# Fitting a nanobody to an MmcQ/YjbR family protein

This site on a bacterial MmcQ/YjbR family DNA-binding protein mixes aromatic and methionine side chains with lysines and carboxylates. A binder has to cover the nonpolar surface while leaving the nearby charges either solvated or paired. Here the binder is a nanobody (VHH). All structures and binding outcomes are computed predictions, with nothing measured.

Target sequence: MTLESLRKFCKKLPHVTEDVKWGNDLCFLIGGKMFAVASLDPTEGHAVAFKCTPEEFASLIEVEGIIPAPYMARNHWVLLERFDALRDAEIEAQVRKSYGLVKAKLTKRALMELEAPAKRGGAETRRRSTKKNKQSKAR

Starting nanobody: QLQLVESGGGLVQAGGSMRLSCAASGFSDDAAFGWHRQAPGKQRELVAKIYRDYTTYDDSVKGRFTISRDNTKNTVYLQMNSLKVEDTAVYYCAALEFEGGLFRDYWGQGTQVTVSS

This is the structural model for those sequences.
């Protein structure tokens, strides 16, 4: 896996934005929260970090080249020191899971804003699928 | 309680050396630190970053500048050698922490470095 292929993968996920911190940390965000971060300088010895479940955190840090992400470890982030610490498909699976974990913790309003149709009638589109929500929306 | 205070700037002749100091209080041992600079009419840019044993340098300063950290003194240093007129800028100490699901940065007030020919 390369930085370019990782970036392409992340950009395919819905509503992903990027930010660069200090000219070198390429951050991938959903709803204003980070789900992955990569180094723009391949000589740093930091390839990619992402959030895990507690169970996957515990197993992944046993892999050679994977460590608890510094100052992010209490939130169950791991750091791959090199992109070859996992196979490409495993990195993509973990990044997609990180995206899901972070998205699930967004506020209900933020989540509805992200998943609403582009017309932006608020979050009422989701509510059309349930009787409870339909009655709240209907007036 | 979180503080970054730069010192050591001033006037130096081209080819000379200077060491900047940054007193960094209230940060954990796992915080990342960096020196940034802003030349007149330019955007602020990262010069050097340190996190544990890892350092990163802008290409324009590689081999001339060295960033280091002394955890016992809570101080970050930038040793600048073989200074050029192009190194003239305000130099800022900065820290980076992960908080609230995103990176948060903290900035000092800056110290002027002027390199005369």
């Amino acid at each position: 896996m390369t930085l370019e292929s990782l970036r392409k993968f992340c950009k395919k996920l819905p509503h992903v934005t990027e930010d660069v911190k200090w000219g070198n940390d390429l951050c991938f965000l959903i709803g204003g929260k980070m789900f992955a971060v990569a180094s723009l300088d391949p000589t740093e010895g930091h390839a990619v970090a992402f959030k895990c479940t507690p169970e996957e955190f515990a197993s992944l840090i046993e892999v050679e080249g994977i460590i608890p992400a510094p100052y992010m470890a209490r939130n169950h982030w791991v750091l791959l020191e090199r992109f070859d610490a996992l196979r490409d498909a495993e990195i993509e699976a973990q990044v997609r899971k990180s995206y899901g974990l972070v998205k699930a913790k967004l506020t209900k309003r933020a989540l509805m804003e992200l998943e609403a149709p582009a017309k932006r009638g608020g979050a009422e589109t989701r509510r059309r699928s349930t009787k409870k929500n339909k009655q709240s929306k209907a007036r | 309680q979180l503080q970054l205070v730069e010192s050591g700037g001033g006037l130096v002749q081209a080819g000379g050396s200077m060491r900047l100091s940054c007193a960094a209080s209230g940060f954990s041992d796992d915080a990342a630190f960096g020196w940034h600079r802003q030349a007149p009419g330019k955007q602020r840019e990262l010069v050097a970053k340190i996190y544990r044993d890892y350092t990163t340098y802008d290409d324009s300063v590689k081999g001339r500048f060295t960033i280091s950290r002394d955890n016992t003194k809570n101080t970050v240093y930038l040793q600048m050698n073989s200074l050029k007129v192009e190194d003239t800028a305000v130099y800022y100490c900065a820290a980076l922490e992960f908080e609230g699901g995103l990176f948060r940065d903290y900035w000092g007030q800056g110290t002027q470095v002027t390199v005369s020919s």

Numbering is sequential along each chain, without an antibody scheme. Residues belong to the nanobody unless marked as the target's. Each candidate is made from the best design so far, the incumbent, and compared with it.

## The CDR3 contact and its CDR1 and CDR2 flanks

Candidate 1 combines A94F and G101M in CDR3. A94 rests against target W22, and G101 forms a backbone-to-backbone hydrogen bond with target M34. With this pair, predicted binding comes out far weaker than for the starting design. No reliable pose emerges. Either larger side chain may crowd the interface, but their effects cannot be separated.

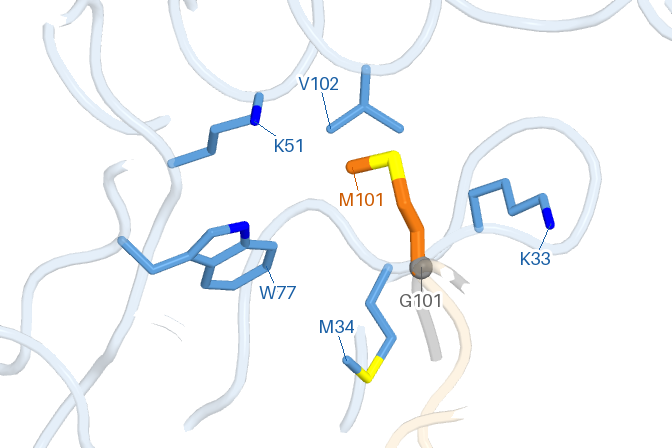
G101M is shown with the old residue in gray, the new one in orange, and target K33, M34, K51, W77 and V102 in blue. Dashes in these pictures mark polar contacts in a single prediction; some don't hold up in repeat predictions, and the text doesn't count them.

Candidate 2 carries T56G, removing a CDR2 side chain that lies against target E44. One would expect this variant to bind about as tightly as the incumbent, which stays. G56 makes no lasting target contact, suggesting that the threonine contributes little here.

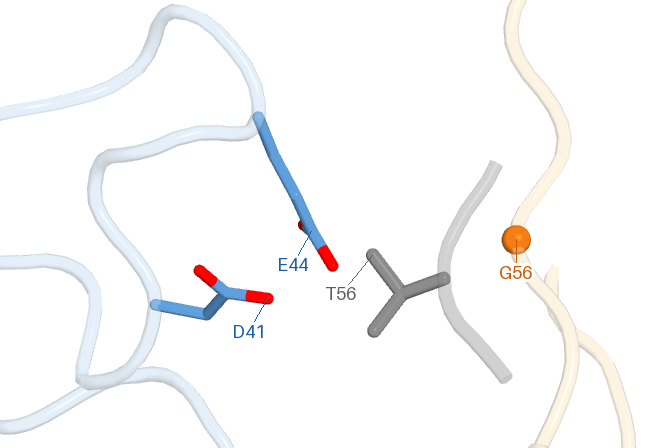
T56G is shown with target D41 and E44.

Candidate 3 pairs A95Y with G101P in CDR3. A95 only grazes target W22, while G101 supplies the backbone bond to target M34. If both are introduced, the predicted verdict is severe impairment. The complex cannot be modelled with confidence. Proline restricts the backbone and lacks an amide hydrogen, which could disrupt the pairing, although the bulky tyrosine may also contribute.

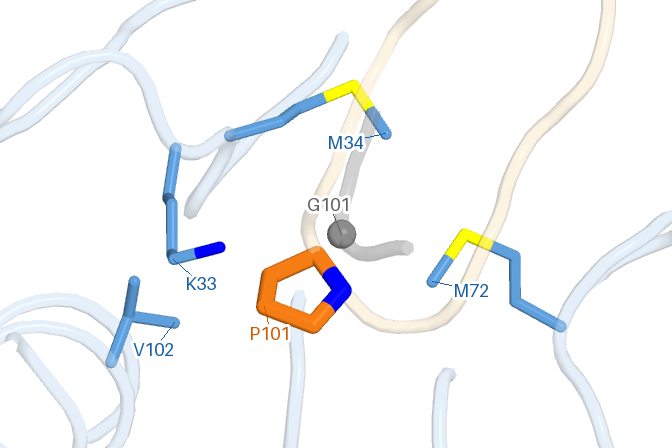
G101P is shown with target K33, M34, M72 and V102.

Candidate 4 makes D30T in CDR1, where the aspartate leans on target Y71. The substitution is roughly neutral for predicted affinity and is not kept. T30 only brushes target Y71 and R74, so the original contact seems dispensable in this setting.

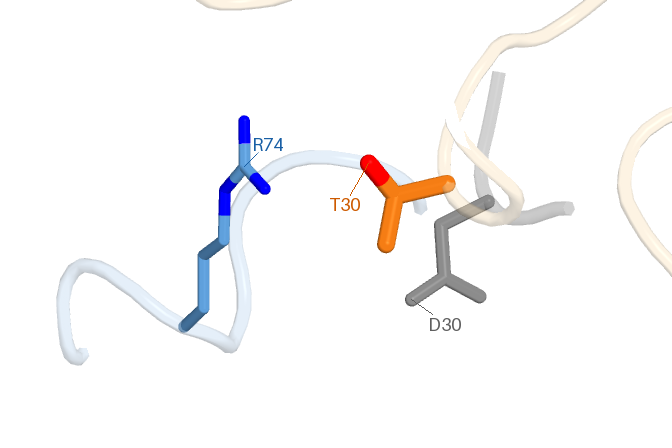
D30T is shown near target R74, with the old binder laid onto the new pose.

## Around target W22, M34 and K21

Candidate 5 joins K49H in CDR2 to A95R in CDR3. K49 lies against target W22 and forms salt bridges with target D25 and E44, while A95 scarcely reaches that tryptophan. With these substitutions, modelled binding comes out weaker than for the incumbent.

H49 still meets target W22 but loses both salt bridges, and R95 remains marginal. Contact with target Y71 is lost by F98 and gained by L96. A shorter, mostly uncharged histidine probably suits the acidic patch less well, though the arginine could share the cost.

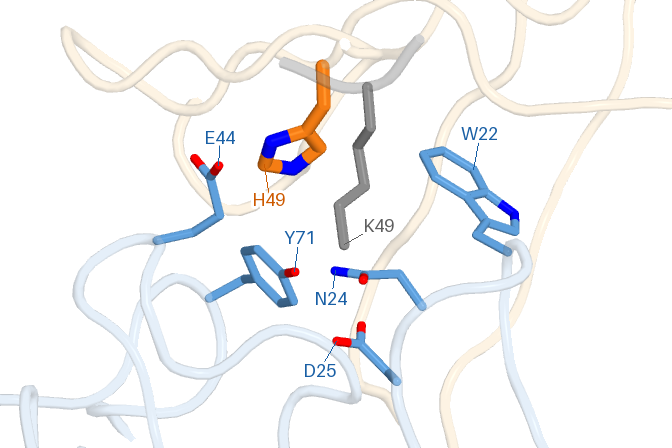
K49H is shown with target W22, N24, D25, E44 and Y71.

Candidate 6 carries A95S and L96M in CDR3. Both original residues meet target W22, the alanine faintly and the leucine more fully. One would expect this variant to bind about as well as the incumbent, and it is not adopted. S95 stays peripheral, while M96 lies against target K21 and W22. A flexible nonpolar chain apparently stands in for leucine.

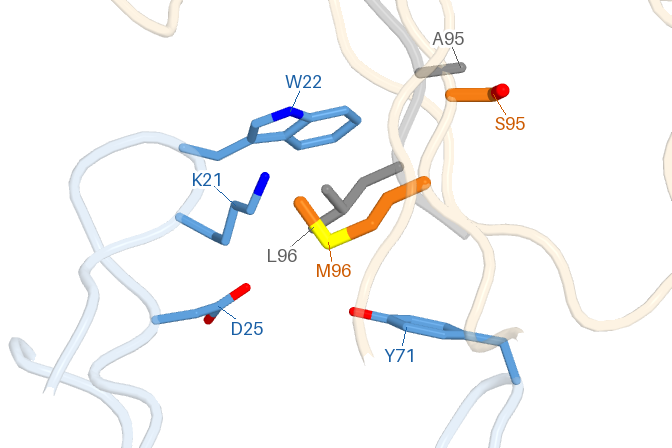
L96M and A95S are shown with target K21, W22, D25 and Y71.

Candidate 7 combines F98I and G101Q in CDR3. F98 nestles among target M34, Y71, M72 and W77, near the backbone bond from G101 to target M34. If both are introduced, the computed verdict is a large impairment.

I98 retains only target Y71 and M72. Q101 preserves the backbone bond and touches target K33. Elsewhere, L102 loses its packing against target M34, and D30 gains a salt bridge to target R74. Isoleucine may underfill the space left by the ring, but every candidate replacing G101 has fared badly, so the loop may also need glycine's flexibility.

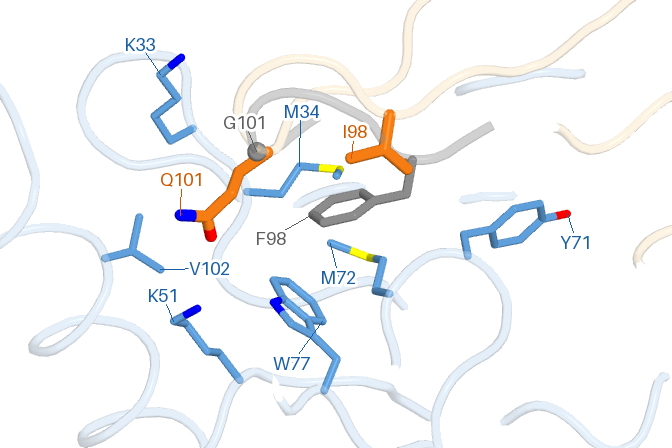
F98I and G101Q are shown with target residues including K33, M34, Y71, M72 and W77.

Candidate 8 makes D105I alone, replacing the CDR3 aspartate that forms a salt bridge with target K21. The substitution sharply reduces predicted affinity, and no dependable pose is found. Isoleucine cannot balance the lysine's charge, which suggests that this ion pair helps anchor the loop. The starting design remains the incumbent.

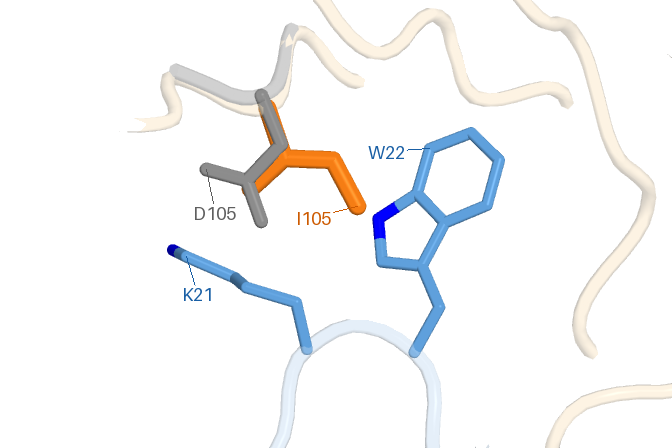
D105I is shown with target K21 and W22, with the variant laid onto the earlier design's pose.

## The target's P70 and Y71 loop

Candidate 9 introduces A31Y in CDR1 and R52D in CDR2. Neither original residue contacts the target consistently. With the pair, predicted binding comes out stronger, and this design becomes the incumbent.

Y31 only skims target Y71, and D52 has no stable partner. Elsewhere, Y54 gains packing against target I67 and P70, D30 forms a salt bridge with target R74, and L102 loosens from target M34. The benefit may come from the loops settling differently, since the new residues' own contacts do not explain it.

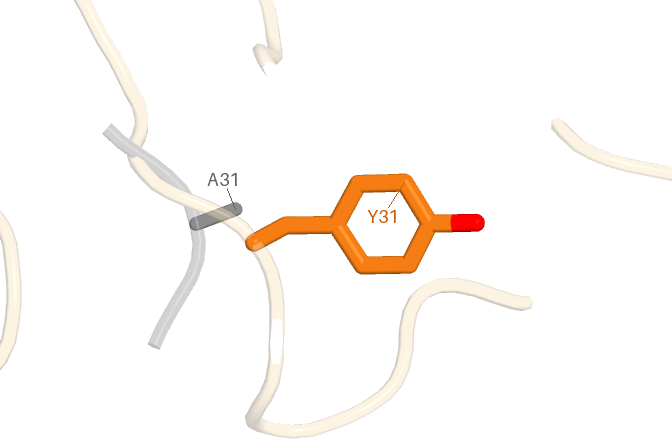
A31Y is shown in close-up, with no target residue near enough to be drawn.

Candidate 10 replaces two CDR2 tyrosines through Y51V and Y54N. Y51 covers target P70 and Y71, and Y54 covers target I67 and P70. One would expect this variant to bind more weakly than the incumbent. V51 keeps both partners, but N54 only grazes target P70, and D105 loses its packing against target W22. The smaller side chains probably leave this surface less well engaged, though neither is tested alone.

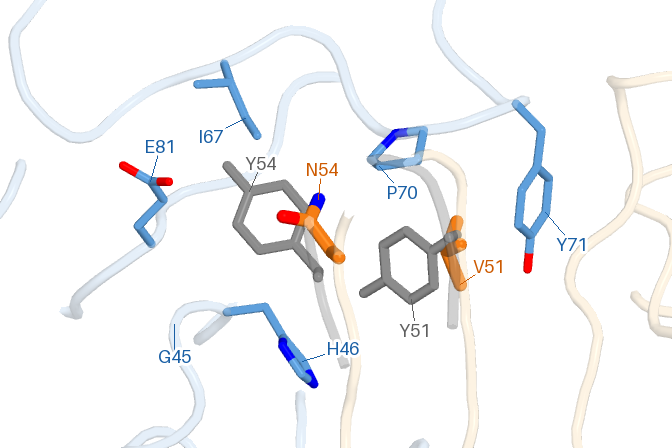
Y51V and Y54N are shown with target residues including H46, I67, P70 and Y71.

## From CDR3 to the outer rim

Candidate 11 combines L102Y and D105N in CDR3. L102 lightly touches target L29, G32, K33 and M34. D105 sits against target K21 and W22, with a salt bridge to the first and a hydrogen bond to the second. If both substitutions are introduced, the predicted verdict is severe impairment.

The pose shifts, with Y102 against target K33 and N105 keeping only the hydrogen bond. L96 loses target K21, F103 loses target V37, and T56 gains target N24. Together with D105I, this points to a need for negative charge at position 105, although the tyrosine may add to the loss.

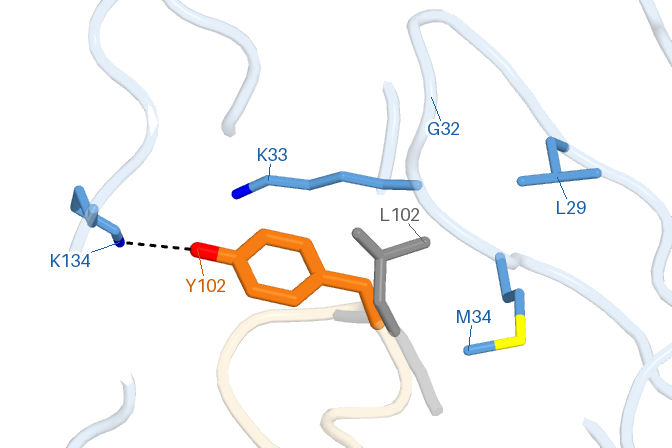
L102Y is shown with target L29, G32, K33, M34 and K134.

Candidate 12 makes Y31L in CDR1, where the tyrosine just reaches target Y71. The substitution is essentially neutral for computed affinity, so Y31 stays. L31 has no persistent target contact, suggesting that the gain in candidate 9 does not require an aromatic ring here.

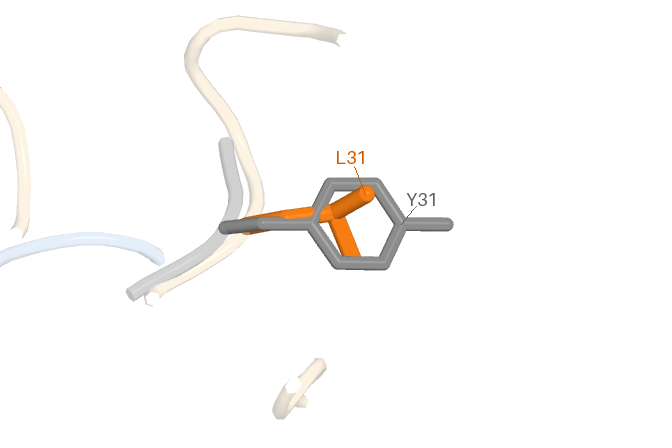
Y31L is shown in close-up, without any target residue in drawing range.

Candidate 13 pairs A94W with F103Y in CDR3. A94 adjoins target W22, and F103 sits among target K21, C27, M34, V37, Y71 and M72. With these substitutions, predicted binding comes out far weaker than for the incumbent. No trustworthy pose results. Tryptophan may be too large at position 94, as phenylalanine may have been, and burying a hydroxyl at position 103 could also be costly.

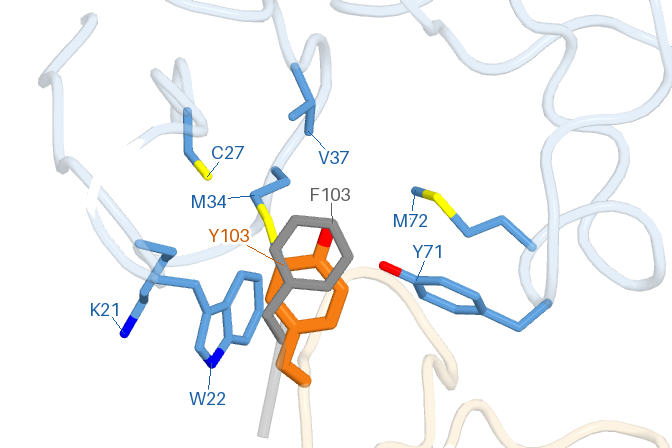
F103Y is shown with target residues including K21, C27, M34, V37, Y71 and M72.

Candidate 14 carries Y54R in CDR2 and R104K in CDR3. Y54 rests on target I67 and P70, while R104 has no regular target partner. One would expect this variant to bind more tightly than the incumbent, and both substitutions are carried forward. R54 trades the nonpolar contacts for a salt bridge with target E81, and K104 remains unengaged. The new ion pair, which asparagine could not supply, is a plausible cause, but an indirect effect of R104K is not excluded.

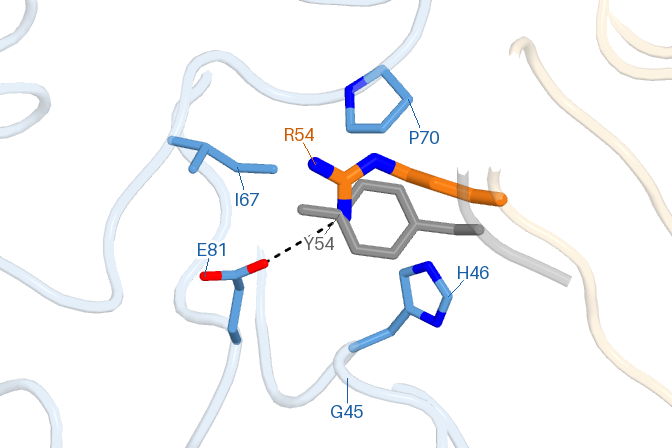
Y54R is shown with target G45, H46, I67, P70 and E81.

Candidate 15 repeats D30T in CDR1, where the aspartate now forms a salt bridge with target R74. The substitution enhances predicted affinity and is kept.

T30 gives up that bridge and only brushes target Y71. However, Y31 gains a hydrogen bond to target H46 and packing against target M72, and K49 regains a salt bridge to target E44. Contacts lapse between A32 and target Y71, F98 and target N75, and F103 and target D25. Because D30T is neutral in the starting design, its benefit appears to depend on the intervening substitutions, perhaps by letting Y31 settle against the target.

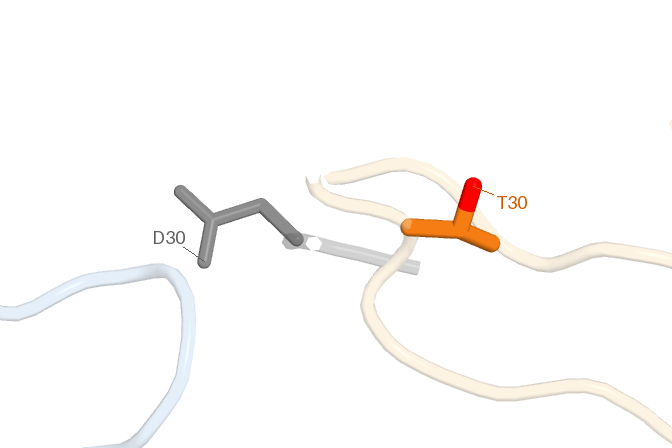
D30T is shown with the old binder laid onto the new pose.

## The whole interface

Candidate 15 is the best design overall. It carries D30T, A31Y, R52D, Y54R and R104K, has a confidently modelled interface, and is predicted to bind far better than the starting nanobody.

Final nanobody: QLQLVESGGGLVQAGGSMRLSCAASGFSDTYAFGWHRQAPGKQRELVAKIYDDRTTYDDSVKGRFTISRDNTKNTVYLQMNSLKVEDTAVYYCAALEFEGGLFKDYWGQGTQVTVSS

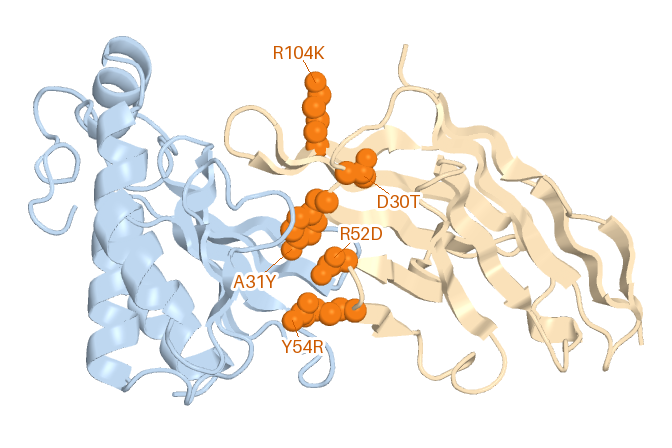
The final complex shows the target in pale blue and the nanobody in pale orange, with side chains that differ from the start as orange spheres.

The predictions favor a CDR3 that places F98 and F103 on the nonpolar surface around target M34, pairs its backbone with that residue through G101, and offers the D105 carboxylate to target K21. Target W22 is enclosed by A94, L96, K49 and framework residues H36, L46 and W107, with methionine also tolerated at position 96.

Toward the rim, the favored design presents long, positive side chains, with K49 reaching target D25 and E44 and R54 reaching target E81. Y51 covers target P70 and Y71, and uncharged threonine is preferred to aspartate at position 30 once the other retained substitutions are present.

The predictions argue most directly against a nonpolar replacement for D105. On the less certain evidence of paired substitutions, they also discourage bulky residues at position 94, replacing G101, altering either CDR3 phenylalanine, shrinking positions 51 and 54 together, and removing the charge at position 49 or 105.